# Editing a nanobody against a bacterial Fe2OG dioxygenase domain-containing protein

The target was an Fe2OG dioxygenase domain-containing protein from bacteria.

Target sequence: MELTPQEIQLFRHNGFIKLPTQLSTDHVVALKTAALKDMAEAVEPVVKQNDRIVRISAVWERGGIFRETITCDEILNPLESLLGPDIEFLLNRHNHVYLRDAGSSHSLALHRDVRHWSRTIATVLVYLEDTNLENGCTRIVPGSHHLPAFANLKDDGVREIAASQTIPLPMPAGGLLAIDSMIIHSTGINHTDRTRMSMTLGYHSADELASGDNPKKVLVRGERPYRGNDKPREY

Starting nanobody, numbered sequentially rather than by an antibody scheme: QLQLVESGGGLVQAGGSMRLSCAASRNIIDYYMGWHRQAPGKQRELVAKIGLVSKSYADSVKGRFTISRDNTKNTVYLQMNSLKVEDTAVYYCAAREYSSSEYYWGQGTQVTVSS

The two are predicted to dock like this:
Amino acid sequence: MELTPQEIQLFRHNGFIKLPTQLSTDHVVALKTAALKDMAEAVEPVVKQNDRIVRISAVWERGGIFRETITCDEILNPLESLLGPDIEFLLNRHNHVYLRDAGSSHSLALHRDVRHWSRTIATVLVYLEDTNLENGCTRIVPGSHHLPAFANLKDDGVREIAASQTIPLPMPAGGLLAIDSMIIHSTGINHTDRTRMSMTLGYHSADELASGDNPKKVLVRGERPYRGNDKPREY
Amino acid sequence: QLQLVESGGGLVQAGGSMRLSCAASRNIIDYYMGWHRQAPGKQRELVAKIGLVSKSYADSVKGRFTISRDNTKNTVYLQMNSLKVEDTAVYYCAAREYSSSEYYWGQGTQVTVSS
């Protein structure tokens, strides 16, 4: 499903959009099952906090349902409207499944995922449970992807203004949120006695300007017709 | 290189049923699998596609055909019910890696539906 012109404009203005597509219940169950199995077996790479696994990384490399999810039409079709027909997945930004523990207060601080990219990186968040205010849903600062250098976020005045403009984004299980990777965002506190799981995936156009080939990119749609936007001029 | 071998085709009367099988030469967990068909004088068309969790069907076969996969046997099936003369075609098994637009094809199996 392609995005409407209005949906594209909302993403460009606000720095996020809830995709009109959704993963099926069976897809969500299969993905959760695979992620929980890898967490229980501590299949590296993992991130631990207080001796509990809170993240598995390199999920593309794990294959199977993780690769099906990263390449599914529910994600890539609307992303063509945002990034163009040629899309790469970033193995080193973002390629994770998170498990937020009961009572967790992690990721409360406002942050940007990236500071220094020449083109839009779209981060897709895949929600594997319903998220709401009680269990620490995603929170974003609309339009903040337009703000200049990350150094301003360390200014108490700028941080306070960003915090006052933060909105919560409840999402259903199987829901898909696309954010500009420069958007200022956080998560809320998980006040429940249950964990919640989400998957975080990074995509960009294959025409991204880079200083050289990046072996941490996987072409997931279209072609890579360019090696850079600029060629030496003959004047 | 992935090789695909179809079996189960043949002659069946209209209204009948038939099951096609496609055996893959290696693990199919990282592939979209599918069935395409080509009637005489027509272009090859997608019939059904299956991932690990996703399924899709051509409108002309919805409700009549069911695709399934057995990853432990590296095999994909097409159950065809309520067959019509219009379903007469060579049926090809197809495979595509999740990160590719290129297909691997089987040699095909003939399905003929007689009235």

Every complex described here was modelled, so both structures and binding outcomes are predictions, not measurements.

## 1. Positions 30 and 101

The first mutant combined D to E at position 30, in the binder's CDR1, with S to T at position 101, in CDR3. D30 had hydrogen-bonded to the backbone of target G64, while S101 had no lasting contact.

The pair was predicted to be beneficial and became the working design. E30 kept the hydrogen bond and also lay against target G63, and T101 met target R221. Binder Y32 gained hydrogen bonds to the target backbone at E68 and T71. The slightly larger side chains may have seated the loops better, though this mutant alone could not separate their effects.

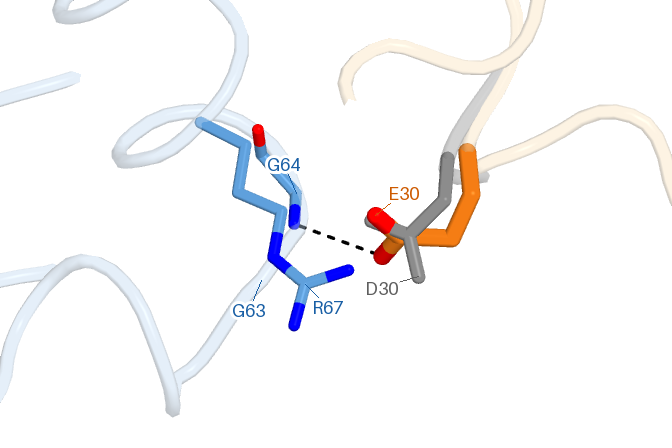
D to E at position 30, with the old side chain in gray, the new one in orange, and target G63, G64 and R67 in blue. These views use one predicted model apiece and draw its polar contacts as dashes; only those that persist from model to model count as bonds in the text.

## 2. Position 98

The edit was Y to F at position 98, in CDR3. The tyrosine had rested against target R67 and E68 and hydrogen-bonded to E68.

Removing its hydroxyl was predicted to be beneficial, and F98 was carried forward. The ring lost that bond but kept both neighbours and added target G64. This suggested that the fit of the ring mattered more here than a polar tip.

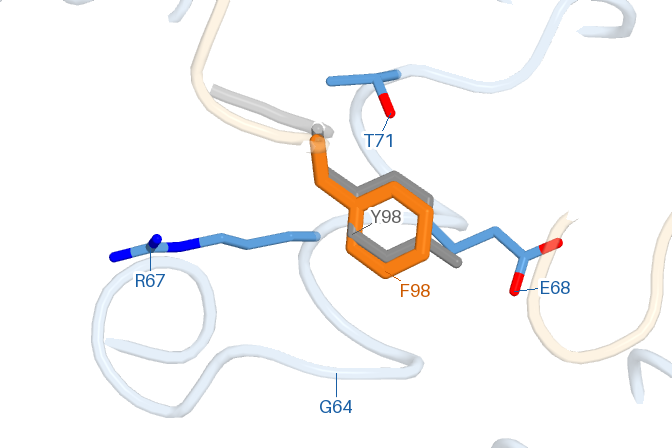
Y to F at position 98, beside target G64, R67, E68 and T71.

## 3. Position 30

E to D at position 30 restored the starting residue. The glutamate had touched target G63 and hydrogen-bonded to the G64 backbone.

The reversal was predicted to be strongly deleterious, so E30 stayed. Aspartate kept the hydrogen bond but lost G63. Since both residues carry the same charge, glutamate's extra methylene probably supplied useful reach and packing.

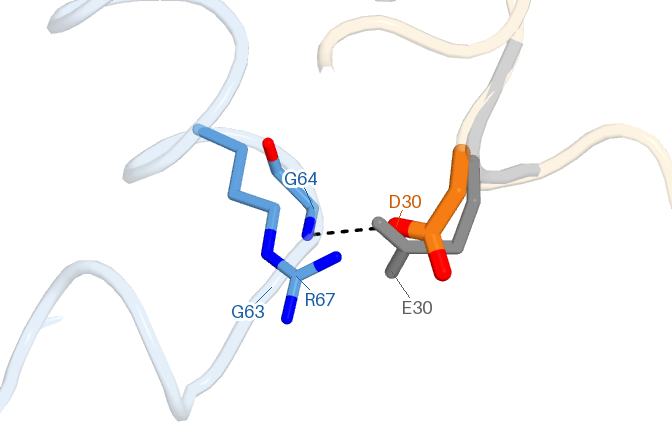
E to D at position 30, near target G63, G64 and R67.

## 4. Position 53

In CDR2, V to T at position 53 exchanged a methyl group for a hydroxyl. Valine had nestled against target H27 and I65, with a backbone hydrogen bond to E68.

This mutant was predicted to be strongly deleterious and was dropped. It could not be placed reliably on the target. Threonine has nearly the shape of valine, so the likely problem was added polarity beside the hydrophobic I65.

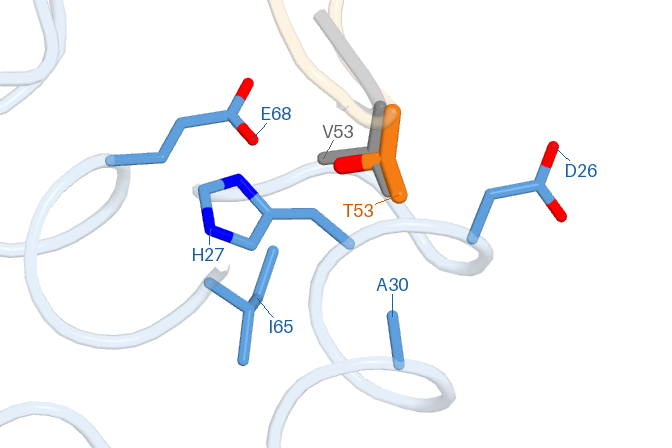
V to T at position 53, with target H27, A30, I65 and E68.

## 5. Position 30

E to S at position 30 put a short, uncharged side chain where glutamate had reached target G63 and the G64 backbone.

The edit was predicted to be highly deleterious, and the working design kept E30. Serine made no persistent contact with the target. Its hydroxyl can form hydrogen bonds but presumably fell short of this loop.

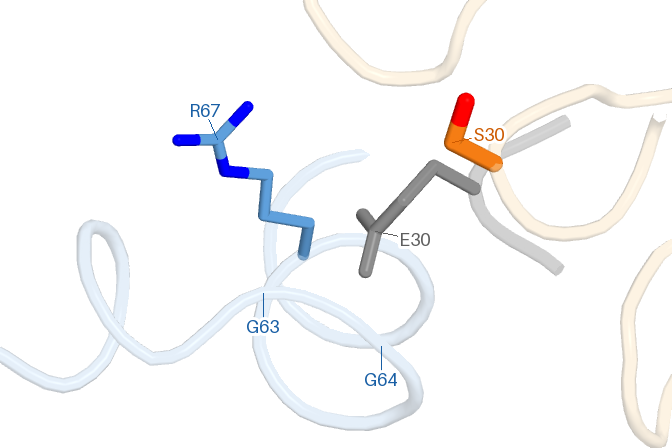
E to S at position 30, alongside target G63, G64 and R67.

## 6. Position 53

V to N at position 53 introduced an amide where valine had leaned on target H27 and I65 and bonded through its backbone to E68.

Asparagine was predicted to be strongly deleterious and was not kept. No dependable binding arrangement emerged. As with threonine, a polar group seemed a poor substitute for valine's hydrocarbon surface.

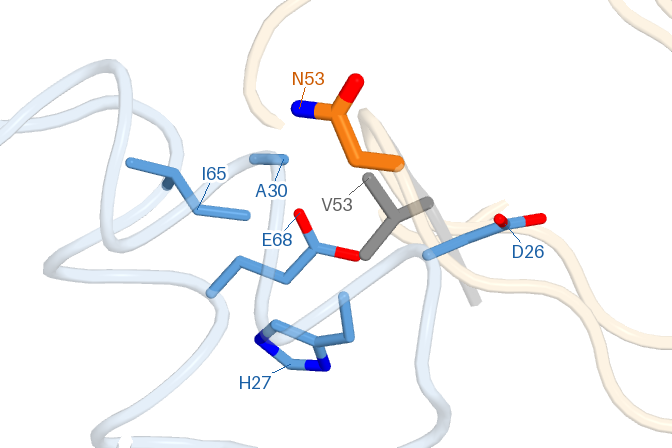
V to N at position 53, near target H27, A30, I65 and E68.

## 7. Positions 54 and 99

This mutant paired S to G at position 54, in CDR2, with S to R at position 99, in CDR3. S54 had hydrogen-bonded to target E68 through both backbone and side chain, and S99 had sat against target W60.

Together the edits were predicted to be neutral, and neither was adopted. G54 retained only the backbone bond. R99 still touched W60 but brought its positive charge close to target R67, while binder E30 gained a salt bridge to that same arginine. Gains and losses may have cancelled.

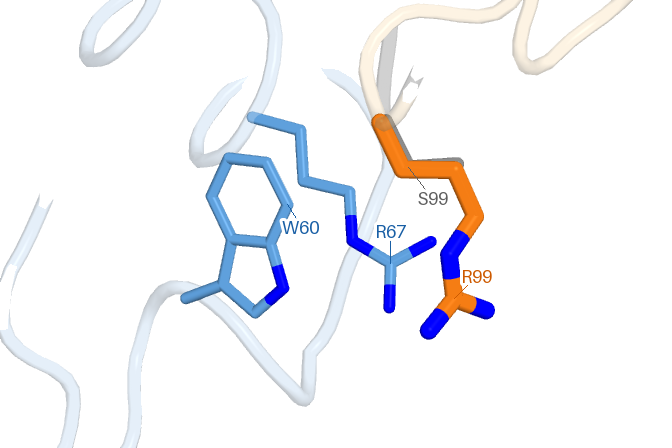
S to R at position 99, beside target W60 and R67.

## 8. Positions 53 and 99

V to Y at position 53 came with S to D at position 99. The valine had contacted target H27, I65 and E68, and the serine had contacted target W60.

The combination was predicted to be strongly deleterious and was set aside. Its placement was too uncertain for contacts to be read. Tyrosine's bulk, aspartate's charge or both could have been responsible.

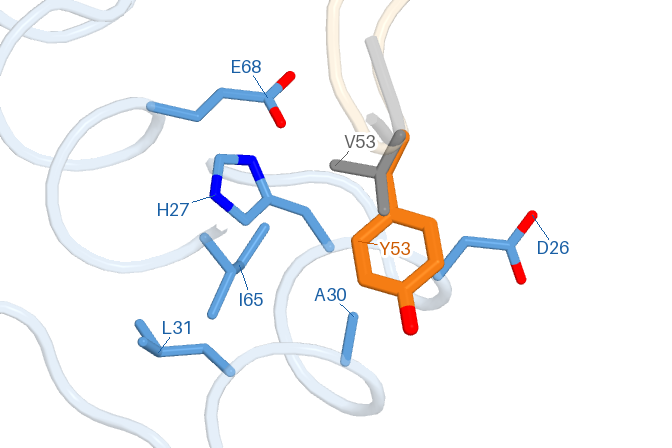
V to Y at position 53, laid onto the working design's pose, with target H27, A30, L31, I65 and E68.

## 9. Position 32

Y to T at position 32 replaced a CDR1 aromatic. The tyrosine had lain against target E68 and hydrogen-bonded to the backbones of E68 and T71, as well as the T71 side chain.

The change was predicted to be severely deleterious, so Y32 remained. Threonine held none of those contacts. It also has a hydroxyl, but without the ring it probably could not span the gap to the target helix.

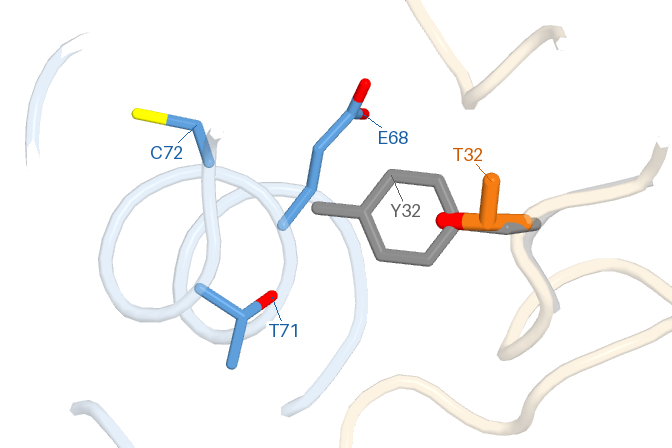
Y to T at position 32, with target E68, T71 and C72.

## 10. Position 101

T to Y at position 101 enlarged a CDR3 residue that, in the working design, only grazed target L219, V220, R221 and G222.

Tyrosine was predicted to be strongly deleterious, and T101 was retained. Yet Y101 pressed against V220 and R221 and hydrogen-bonded to the backbone of each. These contacts did not explain the result, a reminder that more local interactions need not make a better design.

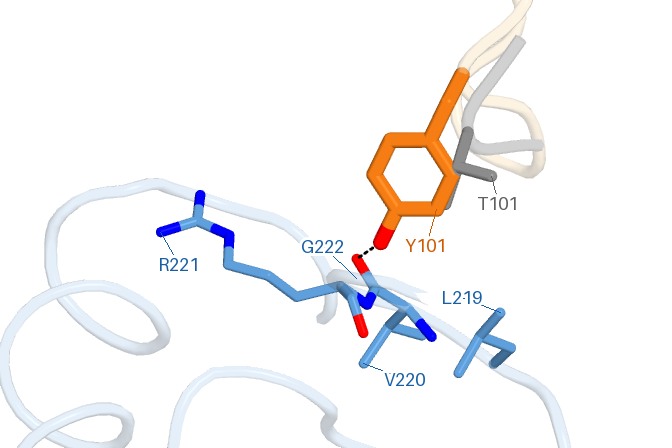
T to Y at position 101, beside target L219, V220, R221 and G222.

## 11. Position 30

E to L at position 30 substituted a branched hydrocarbon for the glutamate that touched target G63 and bonded to the G64 backbone.

The mutant was predicted to be strongly deleterious and was discarded. Its orientation on the target was unresolved. Leucine's side chain cannot hydrogen-bond, so alongside aspartate and serine it suggested that this position needed both length and a polar end.

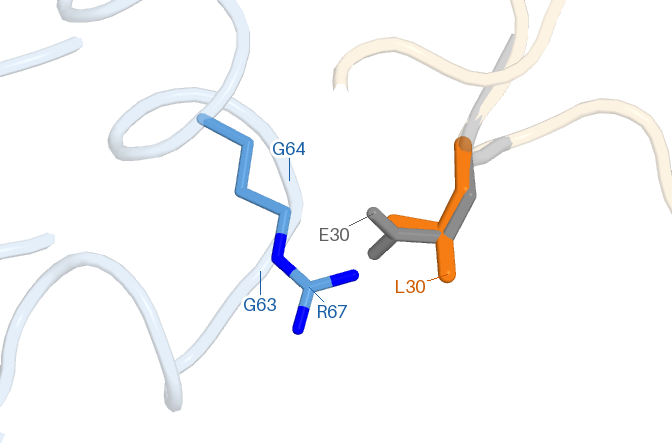
E to L at position 30, superimposed on the working design's pose, with target G63, G64 and R67.

## 12. Position 99

Here S to D at position 99 appeared alone, adding negative charge where serine had rested on target W60.

It was predicted to be highly deleterious, leaving S99 in place. The modelling gave no trustworthy complex. Holding a carboxylate against tryptophan may have been costly, despite the nearby target R67. This edit could by itself account for mutant 8, which left the effect of tyrosine at binder position 53 unknown.

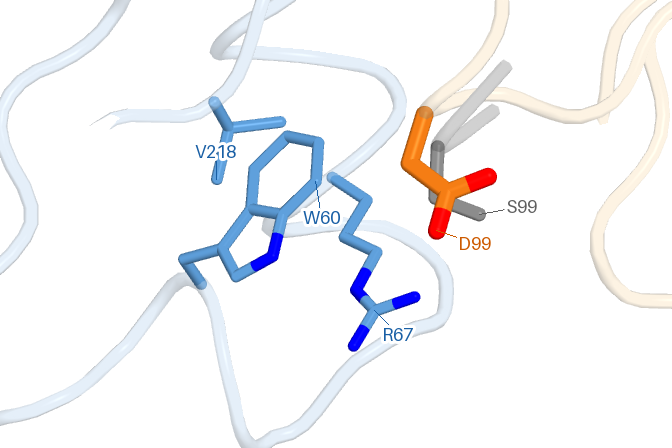
S to D at position 99, near target W60, R67 and V218.

## 13. Position 32

Y to D at position 32 put a short acid in place of the tyrosine that packed against target E68 and hydrogen-bonded to E68 and T71.

This edit was predicted to be strongly deleterious and went no further. D32 lost those interactions and sat near the negatively charged E68, probably adding repulsion. A new contact between binder T101 and target V220 did not make up the difference.

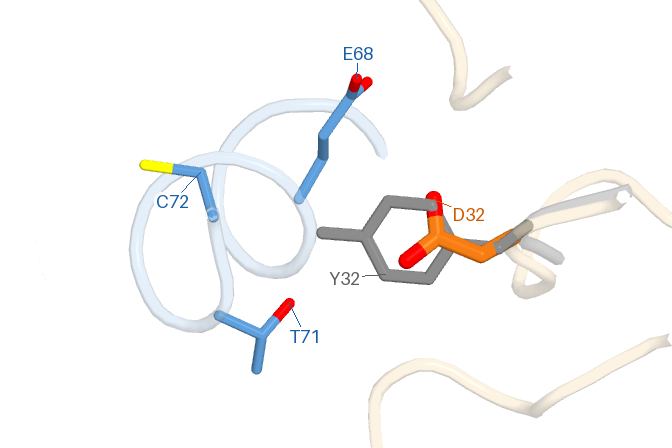
Y to D at position 32, alongside target E68, T71 and C72.

## 14. Position 51

G to R at position 51 added a long, positive side chain in CDR2, where glycine had just brushed target E68.

Arginine was predicted to be severely deleterious, and G51 stayed. Although target E68, D73 and E74 offered opposite charges, no convincing docked arrangement was found. There may have been too little room, or the loop may have needed glycine's backbone flexibility.

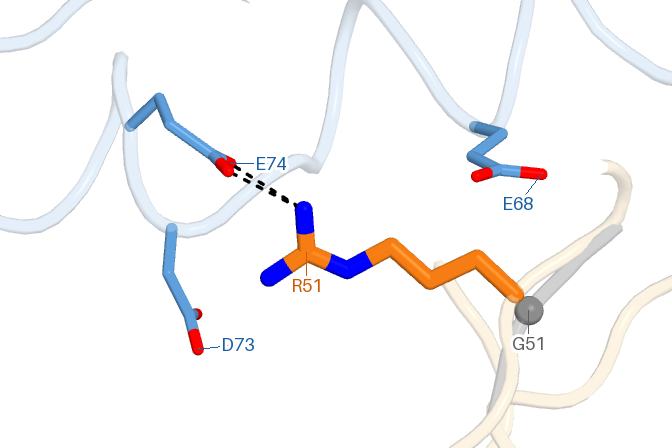
G to R at position 51, with target E68, D73 and E74.

## 15. Positions 53 and 101

V to P at position 53 was combined with T to I at position 101. Valine had touched target H27 and I65 and made a backbone hydrogen bond to E68, while threonine had skimmed target L219 through G222.

The pair was predicted to be strongly deleterious, and neither edit was kept. The binder had no well-defined placement. Proline lacks a backbone NH and could have broken the bond to E68, but a contribution from isoleucine could not be excluded.

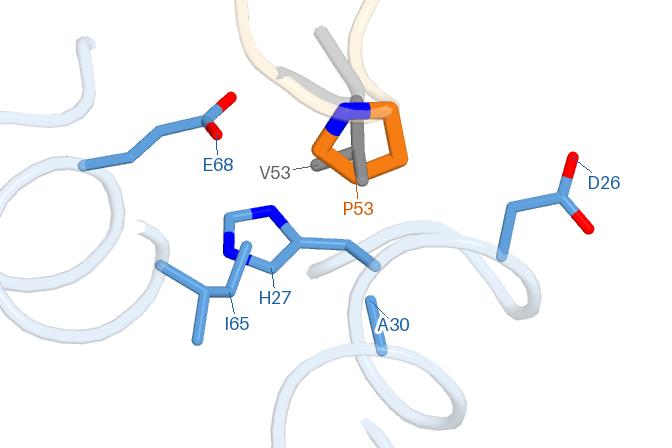
V to P at position 53, beside target H27, A30, I65 and E68.

## 16. Position 99

S to G at position 99 removed the small side chain that had lain against target W60.

Glycine was predicted to be deleterious, though less so than aspartate, and S99 was kept. G99 made only glancing contact with target W60, T71, L219 and V220. Lost packing and a looser CDR3 were both plausible causes.

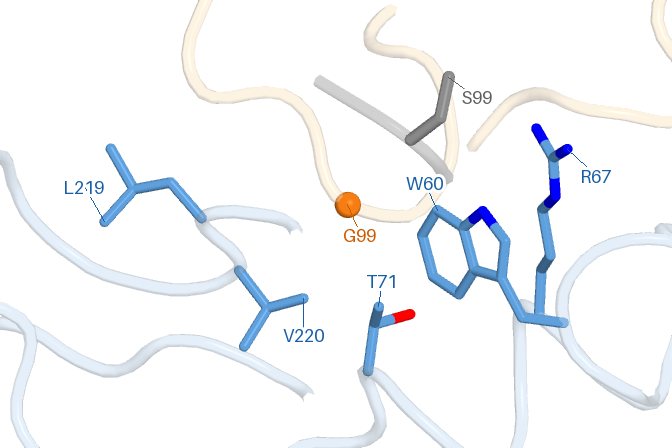
S to G at position 99, with target W60, R67, T71, L219 and V220.

## 17. Position 54

S to T at position 54 added a methyl group to the CDR2 residue whose backbone and hydroxyl both hydrogen-bonded to target E68.

The edit was predicted to be beneficial and entered the working design. T54 preserved both bonds and also packed against E68. The methyl probably improved the fit while leaving the hydroxyl in position.

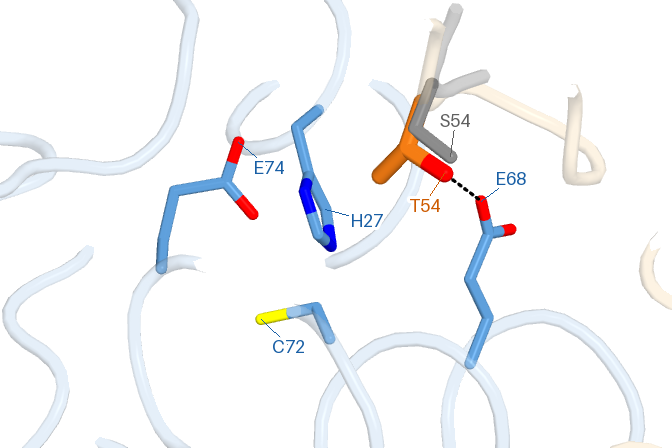
S to T at position 54, near target H27, E68, C72 and E74.

## The resulting design and what the target wants

Mutant 17 was the best design overall: QLQLVESGGGLVQAGGSMRLSCAASRNIIEYYMGWHRQAPGKQRELVAKIGLVTKSYADSVKGRFTISRDNTKNTVYLQMNSLKVEDTAVYYCAAREFSSTEYYWGQGTQVTVSS

It carried D to E at position 30, S to T at position 54, Y to F at position 98 and S to T at position 101. Together these conservative edits were predicted to be strongly beneficial relative to the start, with moderate confidence in the modelled interface.

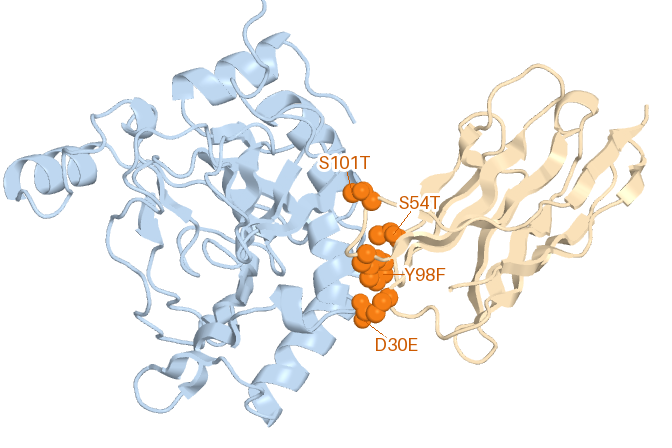
The whole final complex, with the target in pale blue, the binder in pale orange and side chains that differ from the start as orange spheres.

The predictions favored a binder built around target E68 and its helix. Binder L52, V53 and T54 held E68 through backbone hydrogen bonds, with a compact hydrophobic side chain preferred at 53 and a hydroxyl plus methyl at 54. Position 32 favored tyrosine's long reach to target E68 and T71, position 98 a plain aromatic ring, and position 30 a glutamate able to reach target G63 and G64.

Around that core, binder S99 suited target W60 and R67, and the modestly sized T101 lay against target L219 to R221. Binder K49 formed a salt bridge with target D73, although no edit tested it.

The predictions argued against shorter or purely hydrophobic residues at binder position 30, short or acidic ones at 32, arginine at 51 and small polar ones at 53. They also disfavored aspartate or glycine at 99 and tyrosine at 101. Overall, they favored small adjustments that added packing while preserving the backbone hydrogen bonds.